Substitutions in a minibinder against a clostridial ImmA/IrrE metallo-endopeptidase

A methionine on one of the target's helices stands out at this site, with side chains from both of the binder's contacting helices gathered around it. The target is an ImmA/IrrE family metallo-endopeptidase from Clostridia, possibly just one domain of it, and the binder has 72 residues. Every structure and outcome here is computed, and none is measured.

Target sequence: MILLSDIYAAIGKQGAKMFVYPIDFTPAATIEYGGSYAVFFDPSRCINMAAAKHCLAHECGHCATGATHRLSSRWDIISKHEYKANRWAIENFLPYDTLTAAMQTGLTEPWLLADYFDMPQPFIEAAIEHYAVHKEKNFAETT

Starting binder: QNNYSVDTKKEAKLLLEFFIKNIKQIKEKSGDTDSPKYKDLVKLAKVTIRQASDSGFKDLAKKLQKILDEAQ

Predicted structure:
Amino acid sequence: MILLSDIYAAIGKQGAKMFVYPIDFTPAATIEYGGSYAVFFDPSRCINMAAAKHCLAHECGHCATGATHRLSSRWDIISKHEYKANRWAIENFLPYDTLTAAMQTGLTEPWLLADYFDMPQPFIEAAIEHYAVHKEKNFAETT
Amino acid sequence: QNNYSVDTKKEAKLLLEFFIKNIKQIKEKSGDTDSPKYKDLVKLAKVTIRQASDSGFKDLAKKLQKILDEAQ
């Protein structure tokens, strides 16, 4: 299970500061501030704990990769930043060995894993897809 | 967990209301108060209340502690 306190600690490890703030249009946002990052979190925009953990894990990915948006950023640049942030969050919060260990207990369906980890099913599905591609590469390199 | 702060009454209320909502949902749906998720929520709620008290919002912290005790 992924805990909210683990995600808070990971954000701090990136050197970011987190602020609780009522944002009108999103549950969380990351901005570059003073040579580091500020993460703004609006828990009133999150329907549950899993949604809160997902959005903060994603923002942690922005901090870790430096893939943040300016107000003038183009959509194709925004898409690349979102991809990098999501990939980092998957690898950091749901490592391959952690995911496969859970599957080995019989949790082979995405909705079972989502319930087990207490994360949204789209996050689990993205992780499975990511490692399927990455594992194929690593398996092919064993020759 | 110490990488966040609640510096205003509004921030403390926003965060604790979220934790209390989720604590109540776990109790009502599964009753699994031994789960790591439940324990983490209670711990974070207590930290939030302590931060509110340390920031000088002692009456608010007292009310929030009562709400947390009733939710558990």
């Amino acid at each position: 299970m992924i805990l909210l306190s683990d995600i808070y600690a990971a954000i701090g490890k990136q050197g970011a500061k987190m602020f609780v703030y009522p944002i009108d249009f999103t549950p969380a946002a990351t901005i570059e501030y003073g040579g580091s990052y500020a993460v703004f979190f609006d828990p009133s925009r999150c329907i549950n704990m899993a949604a809160a953990k997902h959005c903060l894990a994603h923002e942690c990915g922005h901090c870790a990769t430096g893939a943040t948006h300016r107000l003038s950023s183009r959509w194709d640049i925004i898409s690349k930043h979102e991809y990098k942030a999501n990939r980092w969050a998957i690898e950091n919060f749901l490592p391959y060995d952690t995911l496969t260990a859970a599957m080995q207990t019989g949790l082979t369906e995405p909705w079972l894993l989502a319930d087990y980890f207490d994360m949204p099913q789209p996050f689990i599905e993205a992780a499975i897809e990511h490692y399927a591609v990455h594992k194929e590469k690593n398996f092919a390199e064993t020759t | 967990q110490n990488n966040y702060s609640v510096d205003t009454k509004k921030e403390a209320k926003l965060l604790l209301e979220f934790f209390i909502k989720n604590i109540k949902q776990i109790k009502e749906k599964s009753g699994d108060t031994d789960s790591p998720k439940y324990k983490d929520l209670v711990k974070l709620a207590k930290v939030t209340i302590r931060q509110a008290s340390d920031s000088g919002f002692k009456d608010l912290a007292k009310k929030l502690q009562k709400i947390l005790d009733e939710a558990q």

That methionine is Met49. The binder's first helix also lies along target Val20 and Pro43, its second meets the target's N-terminal residues, and its opening loop sits near target Tyr8 and Met18. Each step is made on the running best and compared with it.

The first step puts isoleucine in place of binder Phe18 and methionine in place of Asp40, and predicted binding is far weaker. Phe18 rests against target Pro43, Cys46, Asn48, Met49 and Ala52, while Asp40 hydrogen-bonds to Leu4 and Ser5. The variant has no reliable pose, and losing either the ring or the carboxylate could be responsible.

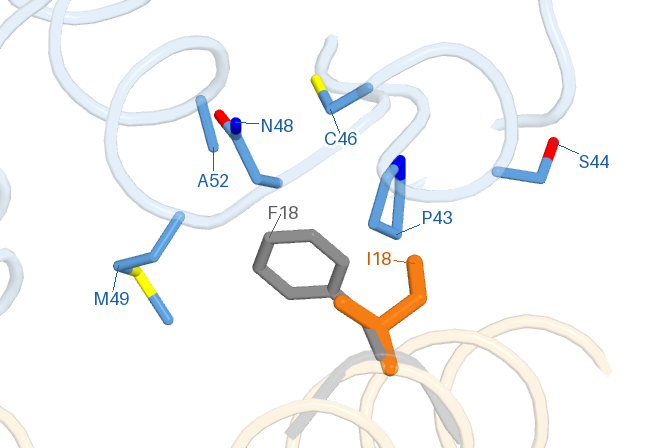
Isoleucine (new, orange) in place of Phe18 (old, gray), laid onto the earlier pose near target Pro43, Met49 and Ala52 (blue). In every panel, a dashed line is a polar contact in that particular model; the text counts only contacts that most of the models share.

With leucine in place of binder Lys37, the design ranks far worse. The lysine lies against target Met1 and Met49 and forms a salt bridge with Asp118. Leucine cannot pair with that charge, which may be why no dependable complex emerges.

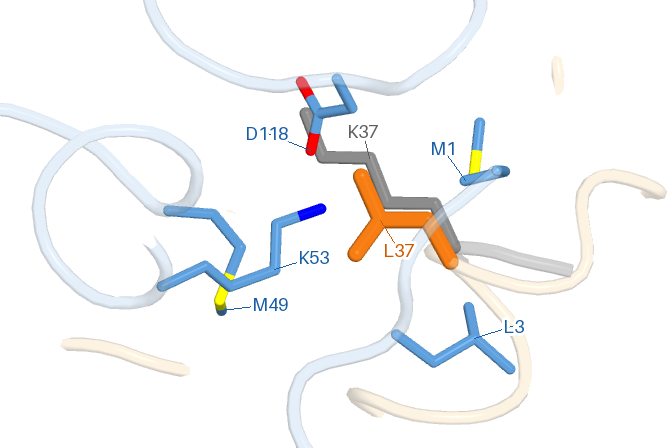
Leucine in place of Lys37, laid onto the earlier pose near target Met1, Met49 and Asp118.

Tryptophan in place of binder Leu14 weakens predicted binding. The leucine fits against target Val20, Pro43 and Ser44. The indole may be too bulky there, though the variant's placement is too uncertain to show it.

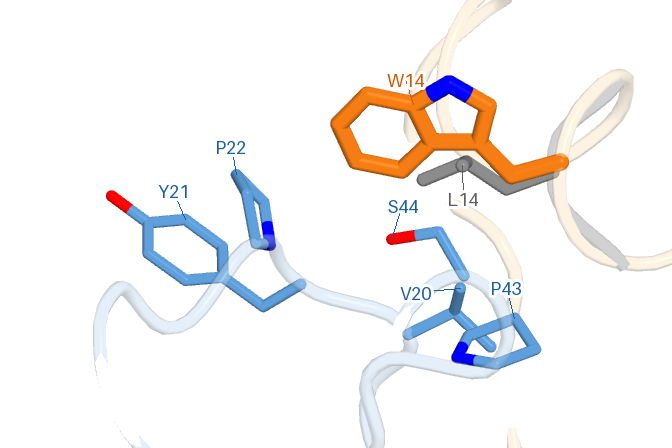
Tryptophan in place of Leu14, with target Val20, Pro43 and Ser44.

Valine in place of binder Phe18 ranks far worse. The pose is again unreliable, but this substitution comes alone, so position 18 matters in its own right. A small branched side chain probably cannot span the surface from target Pro43 to Ala52, and valine is also a poor helix former.

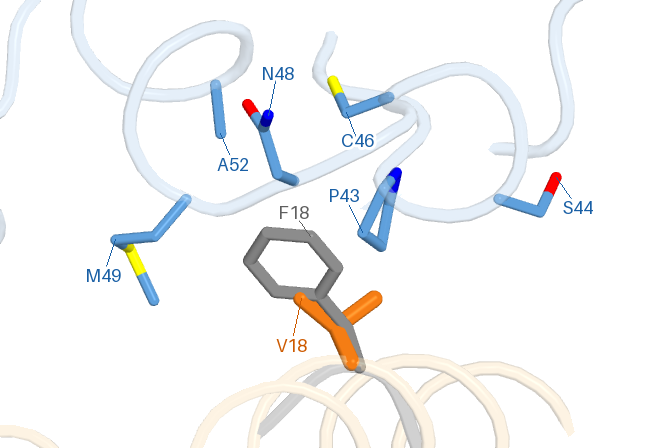
Valine in place of Phe18, laid onto the earlier pose near target Pro43, Cys46 and Met49.

Predicted binding is weaker with valine in place of binder Gln1. The glutamine has no consistent target contact at this stage and the variant has no settled position, so the contacts do not explain this one.

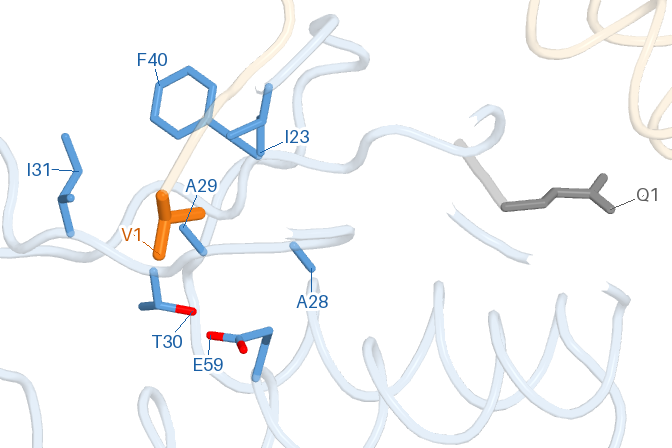
Valine in place of Gln1, laid onto the earlier pose, with target Ile23, Thr30 and Phe40.

Glutamate in place of binder Asp40 ranks better and becomes the running best. It still touches target Leu3 and hydrogen-bonds to the Leu4 backbone, though the bonds to Ser5 drop out in this model. Elsewhere, binder Glu11 and Lys21 gain hydrogen bonds to the backbones of target Val20 and Cys46, while Lys37 leaves Met49. A carboxylate suits the exposed backbone NH groups at the start of a helix, and the longer reach may let the binder settle more comfortably.

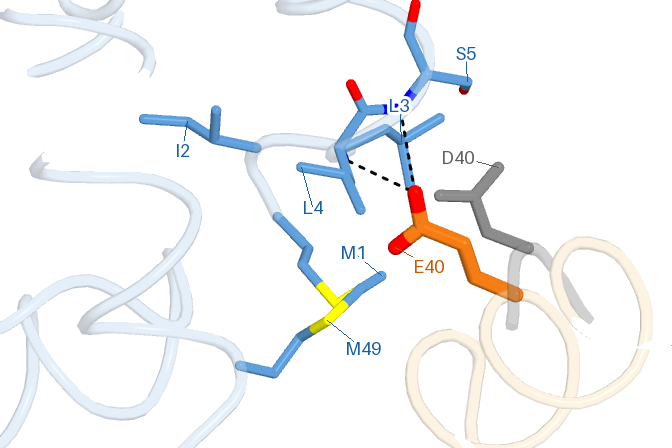
Glutamate in place of Asp40, with target Leu3, Leu4 and Ser5.

Next come lysine in place of binder Phe18 and histidine in place of Leu41, and predicted binding is much weaker. Both original residues touch target Met49, and the variant cannot be placed with confidence. Polar groups plausibly suit this greasy patch poorly, but their separate effects are unknown.

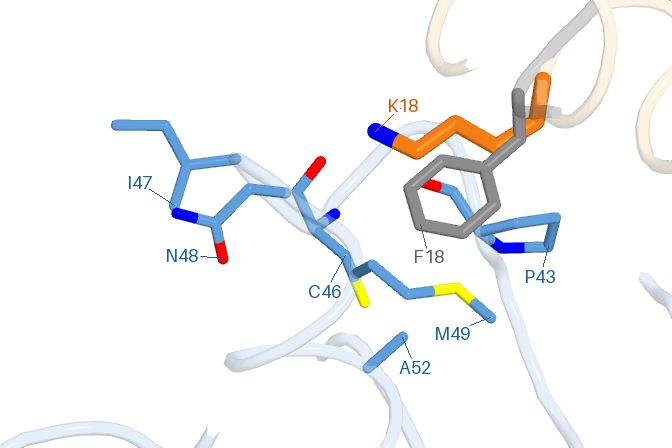
Lysine in place of Phe18, laid onto the earlier pose near target Pro43, Met49 and Ala52.

Serine in place of binder Leu15, together with alanine in place of Lys21, ranks worse. Leu15 covers target Val20, and Lys21 hydrogen-bonds to the Cys46 backbone. The shorter side chains would be expected to give up both interactions, although the resulting pose is too doubtful to confirm that.

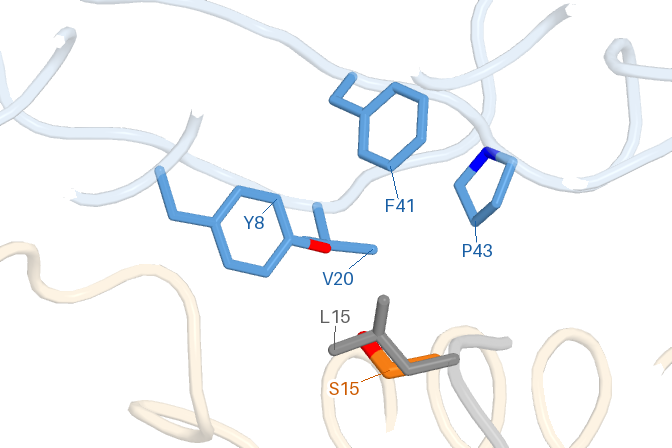
Serine in place of Leu15, with target Val20, Phe41 and Pro43.

The design ranks far worse with isoleucine in place of binder Phe19. In the running best this ring touches target Leu4 and Met49, and without it the model finds no trustworthy arrangement. Isoleucine is also hydrophobic, so the ring's reach or flat shape seems to count.

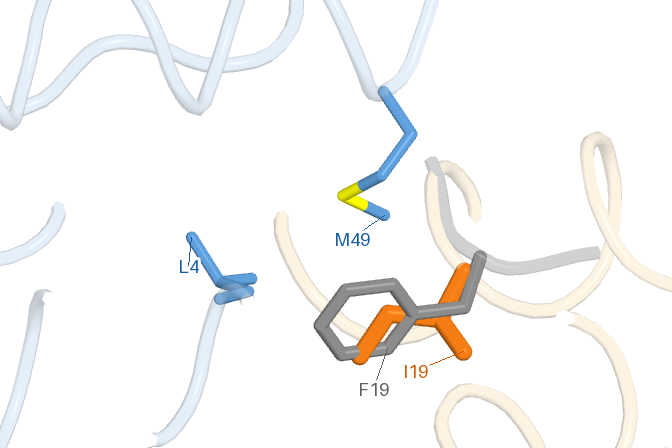
Isoleucine in place of Phe19, with target Leu4 and Met49.

Histidine in place of binder Glu11 and phenylalanine in place of Leu15 make predicted binding far weaker. Both original residues lie against target Val20, and Glu11 also hydrogen-bonds to its backbone. Two rings might crowd that spot, but the pose is uncertain and neither substitution is isolated.

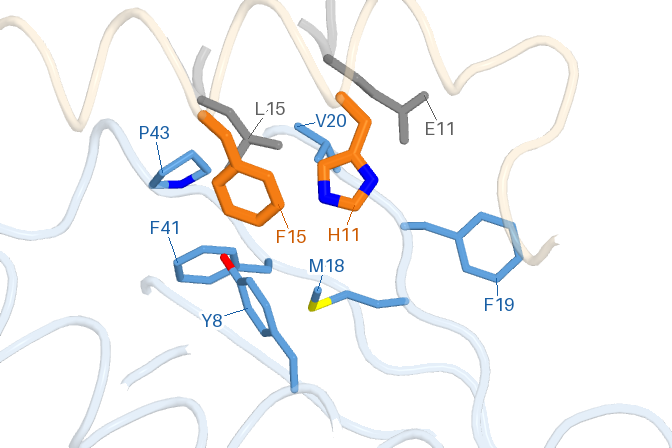
Phenylalanine in place of Leu15 and histidine in place of Glu11, with target Met18, Val20 and Phe41.

A step with leucine in place of binder Lys21 and threonine in place of Gln25 ranks worse. Lys21 bonds to the target's Cys46 backbone and Gln25 only grazes Ile47 and Asn48, whereas neither replacement keeps a regular contact. The lost hydrogen bond is a plausible cause, though threonine could contribute.

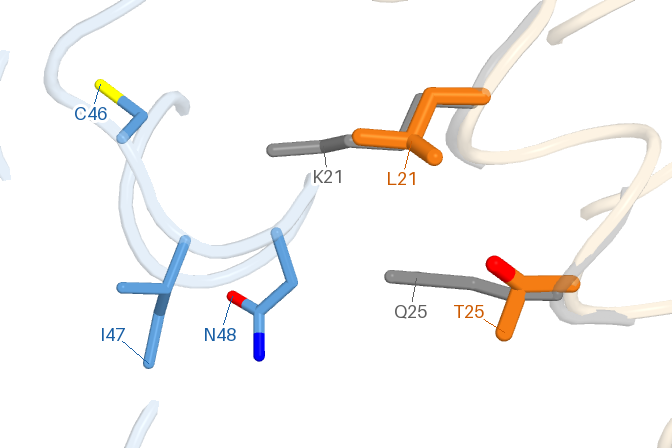
Leucine in place of Lys21 and threonine in place of Gln25, with target Cys46, Ile47 and Asn48.

Alanine in place of binder Glu11 gives stronger predicted binding and is carried forward. It keeps the contact with target Val20 but loses the backbone hydrogen bond. That bond was perhaps not worth holding a charge beside a nonpolar residue, and alanine also favors the helix.

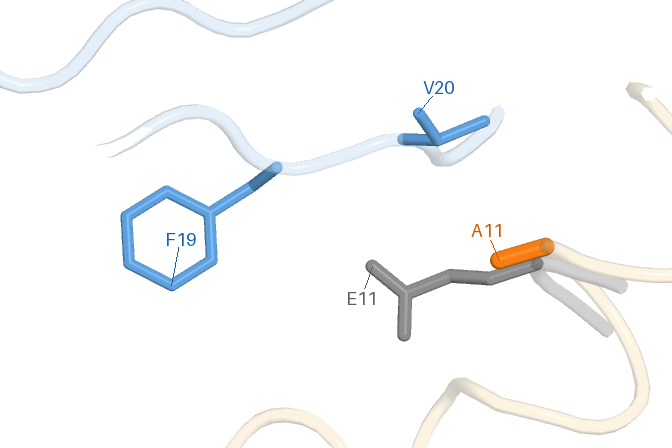
Alanine in place of Glu11, with target Phe19 and Val20.

With phenylalanine in place of both binder Asn3 and Tyr4, the design ranks far better, and both substitutions join the running best. Just before this step, Asn3 has no lasting contact and Tyr4 touches only target Met18. Now Phe3 leans on Tyr8, and Phe4 nestles among Tyr8, Met18, Val20, Phe41 and Leu56. Binder Gln1 and Ser5 gain hydrogen bonds to the Met18 backbone, while Leu14 loses target Tyr21 and Pro43. Dropping the hydroxyl may let the ring enter a nonpolar pocket and draw the loop against the target's strand, but the credit belongs to the pair.

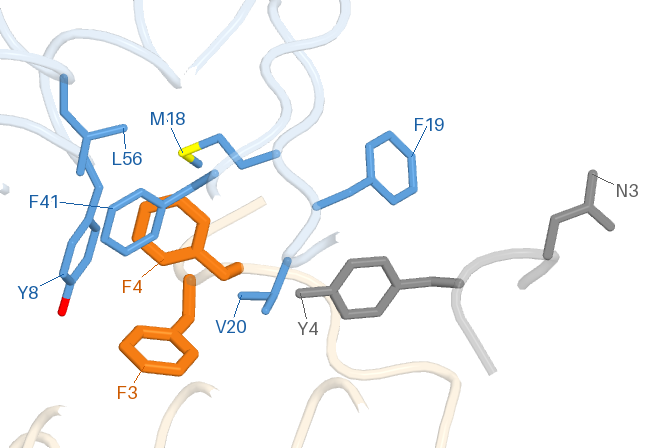
Phenylalanines in place of Tyr4 and Asn3, with the old binder laid onto the new pose near target Tyr8, Met18, Phe41 and Leu56.

Predicted binding becomes far weaker with histidine in place of binder Glu40 and isoleucine in place of Leu41. Glu40 by now bonds to the backbones of both target Leu4 and Ser5, whereas histidine only touches Leu3. Isoleucine still meets Met49. The loop also shifts, with binder Phe3 gaining contacts and Gln1 leaving target Lys17 and Met18. The missing carboxylate is the likelier cause, although this step cannot separate the two.

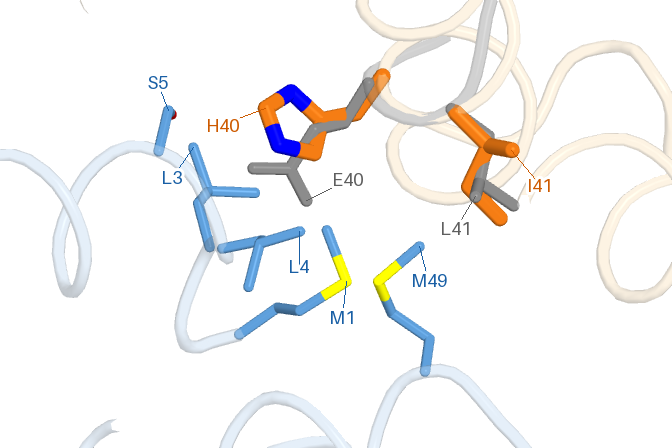
Histidine in place of Glu40 and isoleucine in place of Leu41, with target Leu4, Ser5 and Met49.

Glutamate in place of binder Gln25 and lysine in place of Ser55 leave the ranking about the same, so the running best stays. Gln25 merely brushes target Ile47, and Ser55 and both replacements make no sustained contact. Binder Phe4 adds a contact with target Phe19, to no evident benefit.

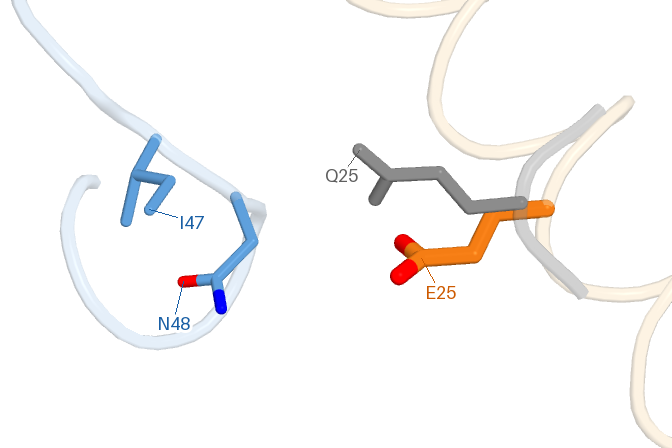
Glutamate in place of Gln25, with target Ile47 and Asn48.

Valine in place of binder Phe4, with alanine in place of Asp7, ranks far worse. Valine keeps target Tyr8 and Met18 but no longer reaches Val20, Phe41 or Leu56. Position 7 loses only a faint touch on target Phe19. Binder Phe3 picks up target Ala9 and Gly12, while Gln1 lets go of Lys17 and Met18. An underfilled pocket is the natural reading, though Asp7 might also help shape the loop.

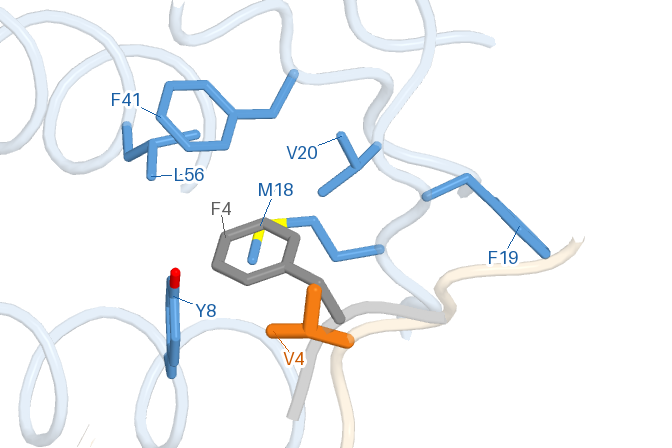
Valine in place of Phe4, with target Val20, Phe41 and Leu56.

The best design overall carries Phe3, Phe4, Ala11 and Glu40. It ranks far better than the start, and its predicted interface is confident.

Final binder: QNFFSVDTKKAAKLLLEFFIKNIKQIKEKSGDTDSPKYKELVKLAKVTIRQASDSGFKDLAKKLQKILDEAQ

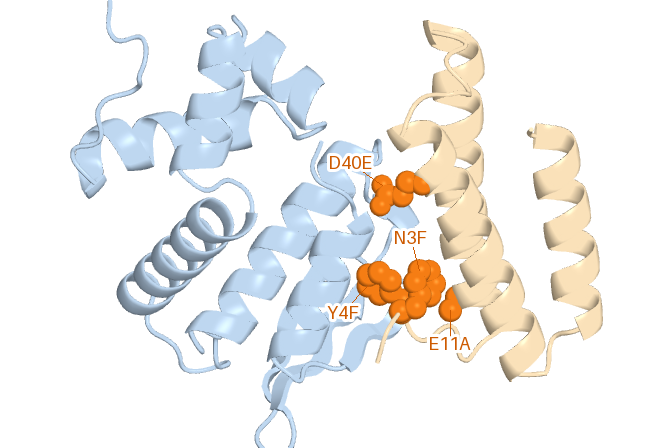
The final complex, with the target pale blue, the binder pale orange and the side chains that differ from the start as orange spheres.

For this target, the predictions favor aromatic side chains at two nonpolar patches. Binder Phe18 and Phe19, alongside Leu41, surround target Met49. Binder Phe4 fills the pocket by target Phe41 and Leu56, with Phe3 on Tyr8 and the Ser5 backbone paired to the target's strand. Near target Val20, the favored binder residues are alanine at 11 and leucines at 14 and 15.

The preferred polar anchors on the binder are Glu40 at the start of the target's Leu4 helix, Lys37 opposite Asp118, and Lys21 reaching the backbone around Cys46 and Ile47. Binder positions 25 and 55 appear more tolerant. The predictions argue against shrinking the rings at 4, 18 or 19, adding bulk near target Val20, or replacing those charged anchors with uncharged side chains.